# Nanobody mutations at a helical site on holo-ACP synthase

A leucine on one helix of holo-ACP synthase from Buchnera aphidicola lay at the heart of this site, touched by all three CDRs of the starting nanobody (VHH, 125 residues). Around it were other hydrophobic side chains and a mix of acidic and basic ones. All structures and outcomes here came from computational prediction, and none from experiment.

Target sequence: MCIFGIGIDIVEIKRIRKIAFRLGDKLALRILSEAEQKEFLFQKNKISFLAKYFSIKEAASKALGMGIQKKISFKNFQIEKDSLGKPKLNLFKEAKKIALLNKIKFIHVSFTDEKSYVSAIVIMEK

Starting nanobody: QVQLVESGGGSVQAGGSLRLSCAASGQTSLIFIMGWFRQAPGKEREGVAALFKNSGKAYYADSVKGRFTVSLDNAKNTVYLQMNSLKPEDTALYYCAAASWVLDSSGEWLLYQYWGQGTQVTVSA

Folding the sequences together gives this model.
Amino acid sequence: MCIFGIGIDIVEIKRIRKIAFRLGDKLALRILSEAEQKEFLFQKNKISFLAKYFSIKEAASKALGMGIQKKISFKNFQIEKDSLGKPKLNLFKEAKKIALLNKIKFIHVSFTDEKSYVSAIVIMEK
Amino acid sequence: QVQLVESGGGSVQAGGSLRLSCAASGQTSLIFIMGWFRQAPGKEREGVAALFKNSGKAYYADSVKGRFTVSLDNAKNTVYLQMNSLKPEDTALYYCAAASWVLDSSGEWLLYQYWGQGTQVTVSA
Repeated sequence: MCIFGIGIDIVEIKRIRKIAFRLGDKLALRILSEAEQKEFLFQKNKISFLAKYFSIKEAASKALGMGIQKKISFKNFQIEKDSLGKPKLNLFKEAKKIALLNKIKFIHVSFTDEKSYVSAIVIMEK
Repeated sequence: QVQLVESGGGSVQAGGSLRLSCAASGQTSLIFIMGWFRQAPGKEREGVAALFKNSGKAYYADSVKGRFTVSLDNAKNTVYLQMNSLKPEDTALYYCAAASWVLDSSGEWLLYQYWGQGTQVTVSA
């Protein structure tokens, strides 16, 4: 087994707030899946939640070797939690196709946040 | 500043209906999410229904899906919760909440910055 790709991303939470102010509803609807939007509205009631999910999905797209672009969007990724509360990344659409083509078997996600920043890392293994 | 005032609570028998109202006043043009939460005695507050103000897209807790409907009257700055087929487990203090992008420097990370005082809903068997 070997590492297929690594992605890292850091985002300033104030930047997410500025974009959200300009875009209103559209930012959360663009970044988050429907399940994640429900989680955002009911359980994880913080602006940093948007920054976290943005950063994880950016890191995931970089680990695929692509970055967010017209074929790889935020909707290609959904974040869930395993039985221990650890983030787990599911792939859909073009991102899933790329992962299957490259025989990616394991995806590892970690993040950290501070008052002003969120950082995420995604490692994909074949 | 935004103030939220709930109304429409009361007592009803199981299977009955109630309609809650939450009137918003003040700087309401900056609100982008409105929602309903509830808290039963000795339990944590939980989300019930919420909507994005501009798109009208709405979400519901699984326990109320199909029975409750959230809606918004922008002209009156009022959000409603229509509660049908009420069950005893719906008994709780119901709160209206609103999200705005106007944040102070110390509390800027919370989504819901404005809360009403709550209105009691009691459903008897």

Numbering runs sequentially along each chain and follows no antibody scheme. Every mutation was in the nanobody, and each variant was compared with the parent sequence, meaning the best design up to that point.

## F52V+S55K

The F52V+S55K variant was predicted to be a far weaker binder than the parent sequence. In CDR2, F52 had rested against target D25, A28, L29 and L41, while the backbone of S55 hydrogen-bonded to target D25. The variant could not be placed reliably on the target. Valine offers much less surface than a phenyl ring, but the two mutations could not be judged separately.

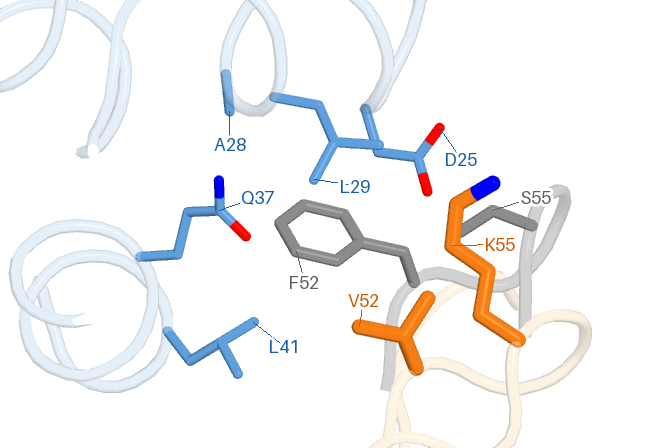
F52V+S55K near target D25, A28, L29, Q37 and L41, with old side chains in gray, new ones in orange and target residues in blue. Dashes in these pictures mark polar contacts in a single prediction; only those that persist from model to model count as bonds in the text.

## I33T

I33T left modelled target engagement comparable to that of the parent sequence. This CDR1 position touched target L41 as either isoleucine or threonine. Nanobody F52 picked up target F40, and nanobody Y59 lost target F42. Threonine is also branched at the beta carbon, which may have let it stand in despite being smaller and more polar.

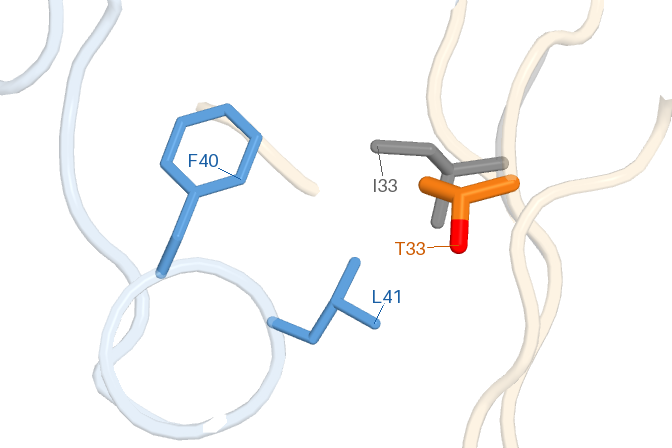
I33T beside target F40 and L41.

## L110V

L110V matched the parent sequence in the predictions. Both leucine and valine at this CDR3 position only grazed target N45, so a shorter side chain probably had little to lose.

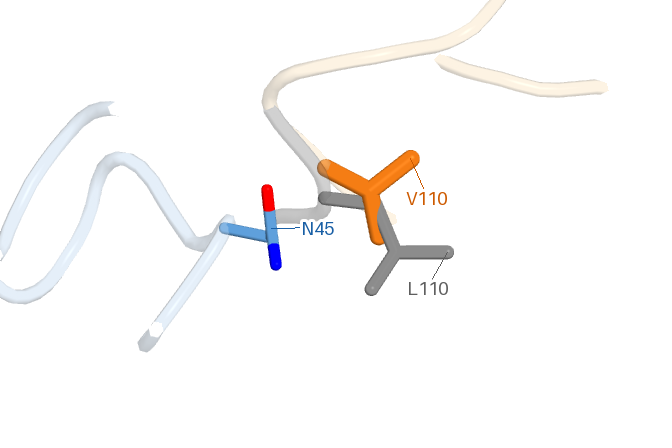
L110V with target N45.

## S55A

S55A brought a gain in predicted affinity and became the new parent sequence. Residue 55 in CDR2 hydrogen-bonded to target D25 through its backbone both before and after, so the bond did not need the serine hydroxyl. The contacts did not reveal why alanine did better.

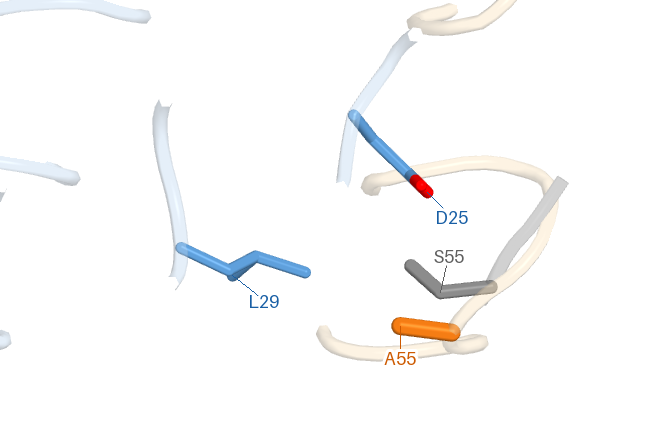
S55A near target D25 and L29.

## N54G+W109R

With N54G+W109R, predicted recognition of the target improved, and both mutations were carried forward with S55A. In CDR2, glycine gave up the asparagine's packing against target D25 but kept the backbone hydrogen bond to it. In CDR3, arginine lost the tryptophan's contact with target R17, while still lying against target I47 and pairing with it backbone to backbone.

Nanobody L30 and L103 gained contact with target F21, and L103 also reached target K18. Nanobody W101 lost a hydrogen bond to the backbone of target A20, and nanobody E108 no longer packed against target K46. Better coverage of the hydrophobic F21 may have helped, but neither mutation could be credited alone.

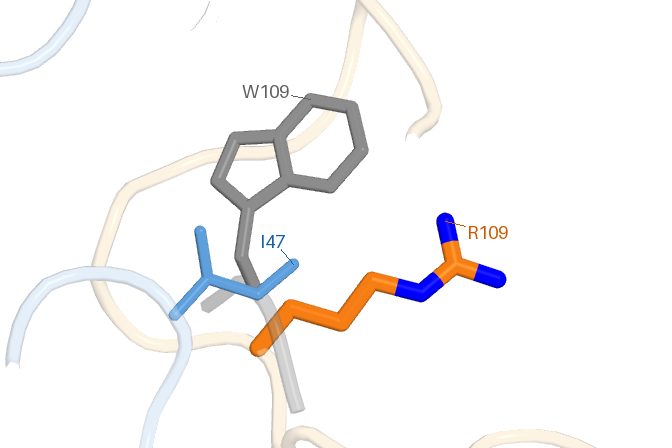
W109R at target I47, with the old nanobody overlaid on the new pose.

## F52R

The F52R variant was expected to bind far more weakly than the parent sequence. The CDR2 phenylalanine had covered target D25, A28, L29, Q37, F40 and L41. Arginine formed a salt bridge with D25 and a hydrogen bond to Q37, but abandoned A28, L29, F40 and L41. Nanobody G54 also lost its backbone bond to target D25. The new polar interactions apparently could not make up for leaving a hydrophobic patch uncovered.

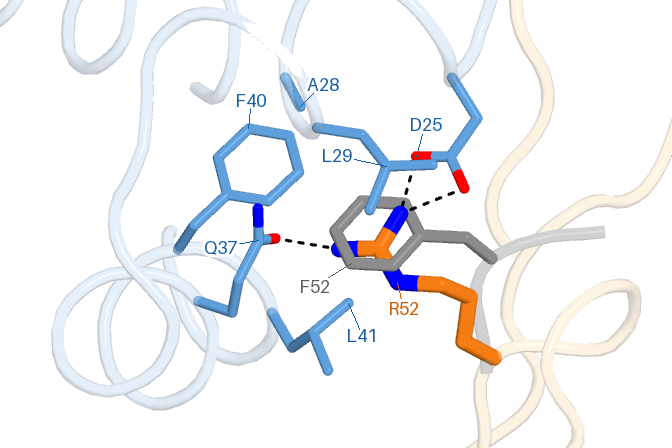
F52R among target D25, A28, L29, Q37, F40 and L41.

## G54A+K57F

G54A+K57F sharply reduced modelled engagement relative to the parent sequence. Both positions were in CDR2. A54 retained the backbone hydrogen bond to target D25. At position 57, lysine had made a salt bridge with target E34 and a hydrogen bond to target Q37, whereas phenylalanine made neither and leaned on target L29. Losing those polar partners was a plausible cause, though the methyl group added at position 54 could also have contributed.

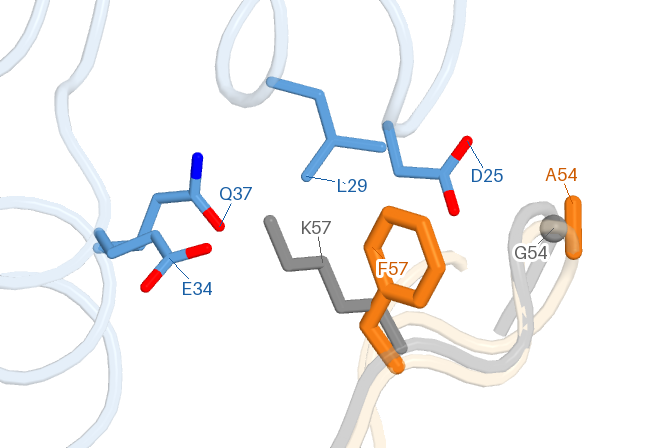
G54A+K57F with target D25, L29, E34 and Q37.

## F52L+K53N

F52L+K53N underperformed the parent sequence by a wide margin in the predictions. In CDR2, F52 had spanned the patch around target L29, F40 and L41, while K53 had only brushed target D25. No dependable model of the complex emerged. The old contacts made F52L the likelier cause, but this pair alone could not establish that.

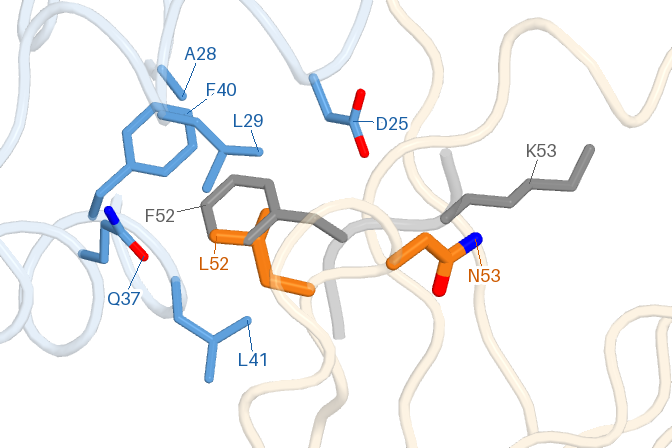
F52L+K53N near target D25, A28, L29, Q37, F40 and L41.

## F32L

F32L caused a large loss of predicted affinity. The CDR1 phenylalanine had lain against target G24, a loop residue, and the neighbouring D25, whereas leucine reached only G24. Packing also disappeared between nanobody L30, K57 and L103 and target F21, E34 and K18, respectively. Glycine leaves the target's backbone exposed, and a flat ring may have fitted that surface better than a branched side chain.

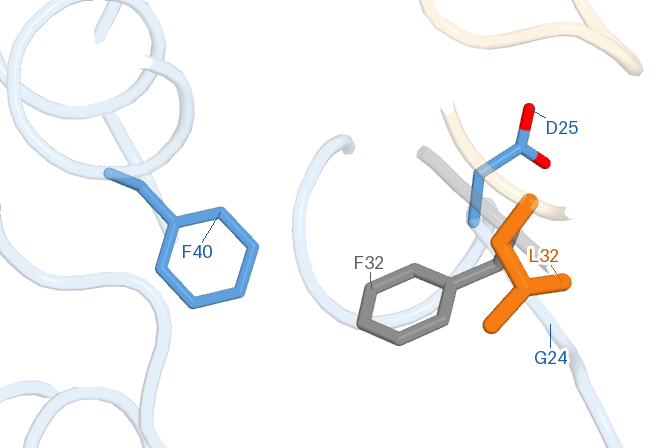
F32L beside target G24, D25 and F40.

## S106L

With S106L, predicted recognition continued essentially unaltered. The CDR3 serine had made only glancing contact with target R17, and leucine rested against target K115. This added contact, probably at the rim of the site, brought no clear benefit, and the parent sequence was kept.

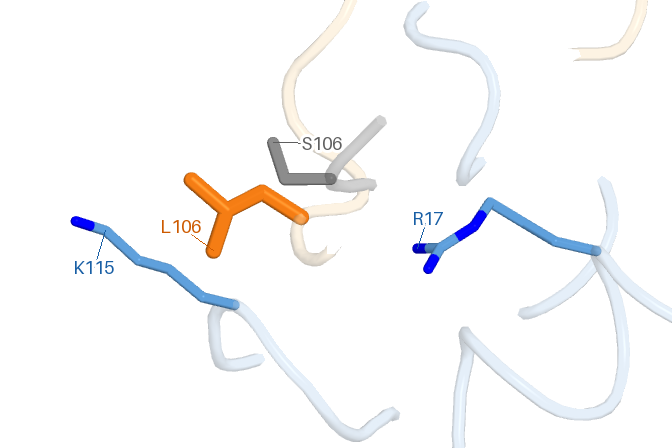
S106L with target R17 and K115.

## E108Y

The E108Y variant was a weaker predicted binder than the parent sequence. The CDR3 glutamate had formed a salt bridge with target K46. Tyrosine instead lay against target F21, with a backbone hydrogen bond to target R17, and the nanobody shifted on the target.

Nanobody I33 gained target K46 and framework F37 gained target F42, while packing was lost between nanobody K57 and target E34 and between nanobody Y59 and target F42. An acid may have suited this basic part of the site better, although the shift made the cause hard to isolate.

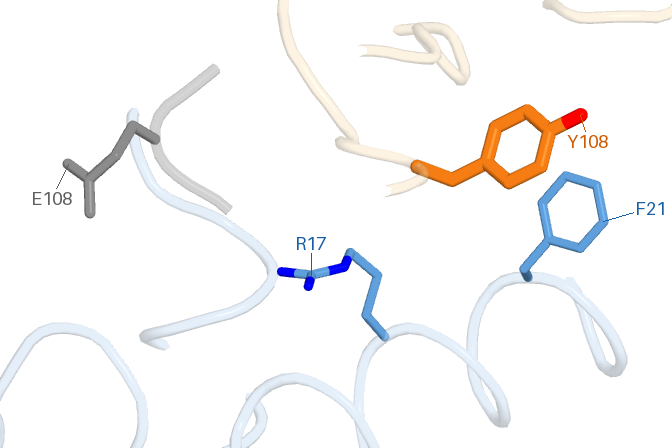
E108Y near target R17 and F21, with the old nanobody superimposed on the new pose.

## F52L

On its own, F52L greatly reduced modelled engagement. The CDR2 ring's contacts with target D25, A28, L29, Q37, F40 and L41 gave way to a complex that could not be modelled with confidence. F52L was therefore enough to produce the kind of loss seen with F52L+K53N. Since leucine is hydrophobic too, the patch seemed to need the ring's size or flat shape as well.

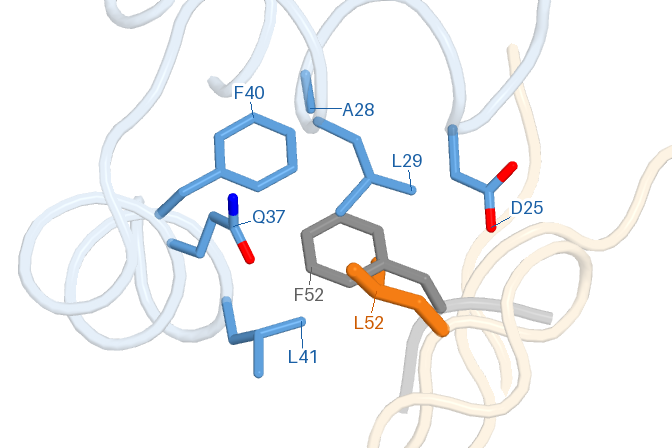
F52L among target D25, A28, L29, Q37, F40 and L41.

## Q113N

Q113N outperformed the parent sequence in the predictions and joined the mutations carried forward. The CDR3 glutamine had scarcely touched target I47. Asparagine, one methylene shorter, hydrogen-bonded to the backbone of target K44 in a loop, and the nanobody settled into a shifted pose.

Nanobody F32, I33 and F37 gained target F40, K46 and F42, respectively, while nanobody L30, F32 and F52 let go of target F21, G24 and Q37. The short amide may have secured the new arrangement. The I33 and F37 contacts had also appeared with E108Y, so they did not guarantee an improvement.

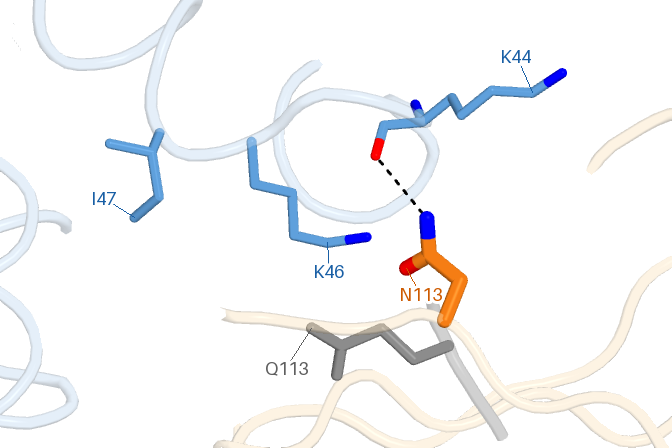
Q113N with target K44, K46 and I47.

## L111Q

L111Q led to a steep fall in predicted affinity. In the new parent sequence, this CDR3 leucine sat against target K46 and I47, whereas glutamine only skimmed target K44. Nanobody L110 took up contact with target K46, but the salt bridge from nanobody E108 to target R17 was lost, as was the packing of nanobody R109 on target F21. A polar amide was probably a poor partner for the hydrophobic I47, and its withdrawal may have unsettled the loop.

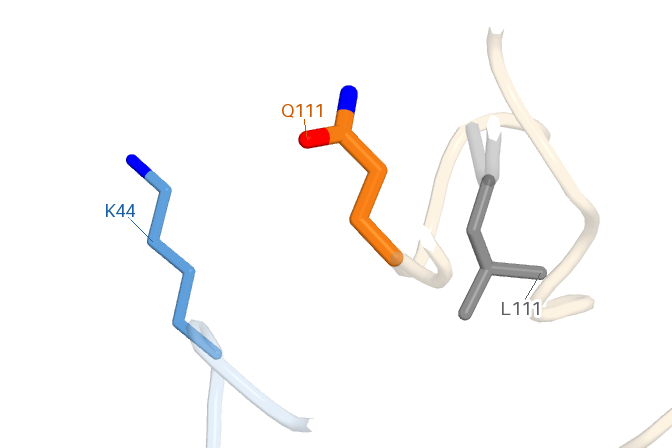
L111Q near target K44, with the old nanobody laid over the new pose.

## F52S

With F52S, predicted recognition deteriorated severely. The CDR2 serine hydrogen-bonded to target D25 but made none of the ring's contacts with target A28, L29, F40 and L41. Nanobody K57 also lost its hydrogen bond to target Q37. As with arginine, a polar bond to D25 appeared to be a poor exchange for hydrophobic coverage.

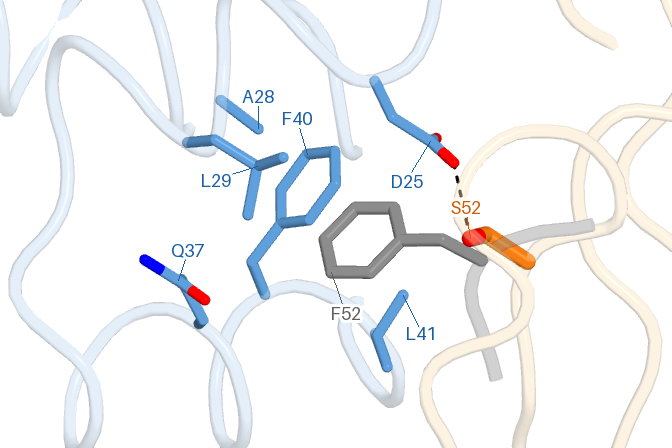
F52S facing target D25, A28, L29, Q37, F40 and L41.

## L51F

The L51F variant was predicted to bind about as well as the parent sequence. Although next to F52 in CDR2, position 51 hardly touched target L41 with either side chain, which probably explained its tolerance. Nanobody F32 regained target G24, while the G54 backbone bond and A55 packing at target D25 were lost, with no clear net effect.

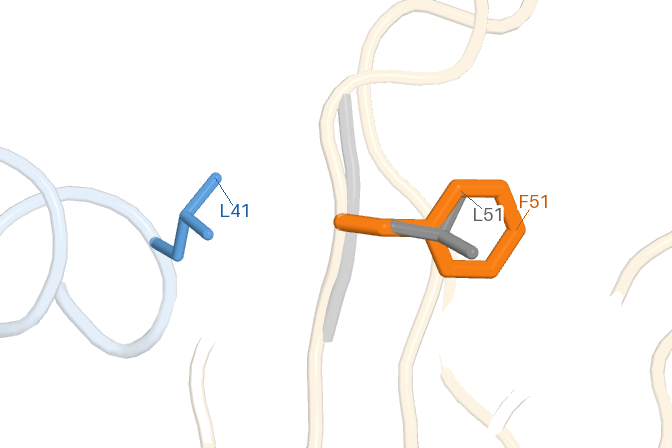
L51F with target L41.

## L111P

L111P gave modelled engagement comparable to that of the parent sequence and was not carried forward. The CDR3 proline kept the leucine's contact with target I47 and exchanged target K46 for R17. Nanobody F52 regained target Q37, while nanobody F32 lost target D25 and F40. Taken with L111Q, this suggested that a nonpolar side chain against I47 mattered more than leucine's exact shape.

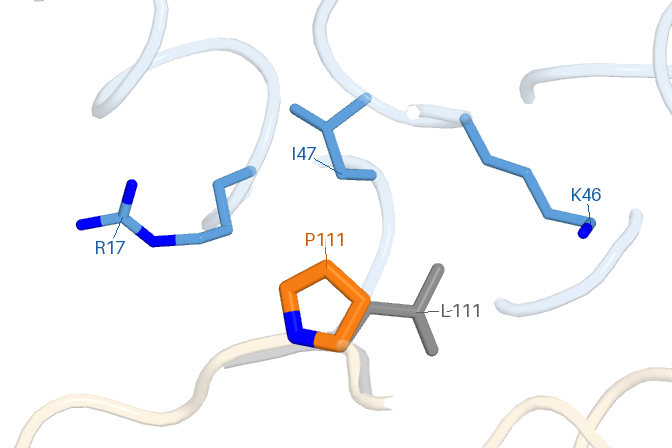
L111P beside target R17, K46 and I47.

## F52A+W101E

F52A+W101E fell far short of the parent sequence in the predictions. F52 in CDR2 had covered target D25, A28, L29, F40 and L41, and W101 in CDR3 had covered target R17, A20 and F21. With both aromatic side chains gone, no credible pose was found. The other mutations at position 52 suggested that F52A could account for this, so the effect of W101E remained unknown.

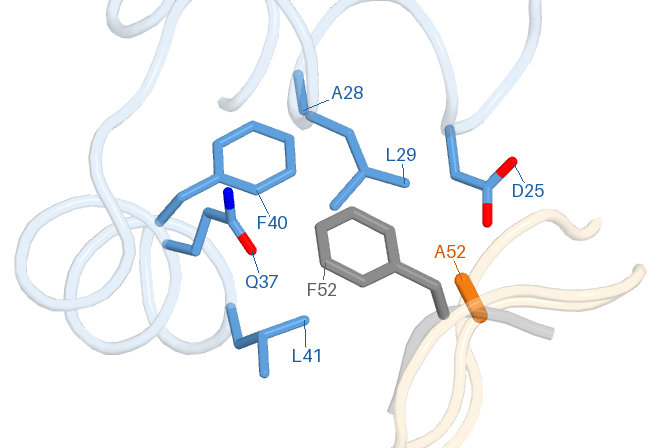
F52A near target D25, A28, L29, Q37, F40 and L41.

## The resulting design

The best design overall carried N54G+S55A+W109R+Q113N. It had a confidently modelled interface and was predicted to bind far better than the starting nanobody.

Final sequence: QVQLVESGGGSVQAGGSLRLSCAASGQTSLIFIMGWFRQAPGKEREGVAALFKGAGKAYYADSVKGRFTVSLDNAKNTVYLQMNSLKPEDTALYYCAAASWVLDSSGERLLYNYWGQGTQVTVSA

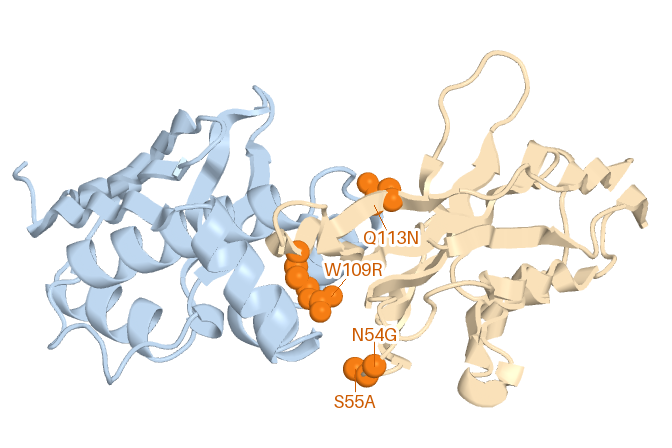
The whole final complex, with the target in pale blue, the nanobody in pale orange and side chains that differ from the start as orange spheres.

## What the target wanted from a binder

Above all, the predictions favored phenylalanine at nanobody position 52, covering target A28, L29, F40 and L41. Every variant that replaced it fared far worse. They also favored phenylalanine over leucine at position 32, and a nonpolar side chain, leucine or proline, at position 111 against target I47. Nanobody W101 covered target A20 and F21, though it was never mutated alone.

Around these hydrophobic contacts, the predictions favored complementary polar groups: an acid at nanobody position 108 near target R17 and K46, asparagine at 113 for the backbone of target K44, and probably lysine at 57 for target E34 and Q37. The small nanobody residues G54 and A55 met target D25 through backbone hydrogen bonds, with G54 supported only in combination with R109. Nanobody Y59, Y60 and D62 engaged the helix carrying target K38 but were not tested.

The mutations tried at nanobody positions 33, 51, 106 and 110 made little difference. The changes to avoid, according to the predictions, were shrinking the aromatic side chains at 32 and 52, trading hydrophobic coverage for polar groups, and replacing paired charges with aromatic rings.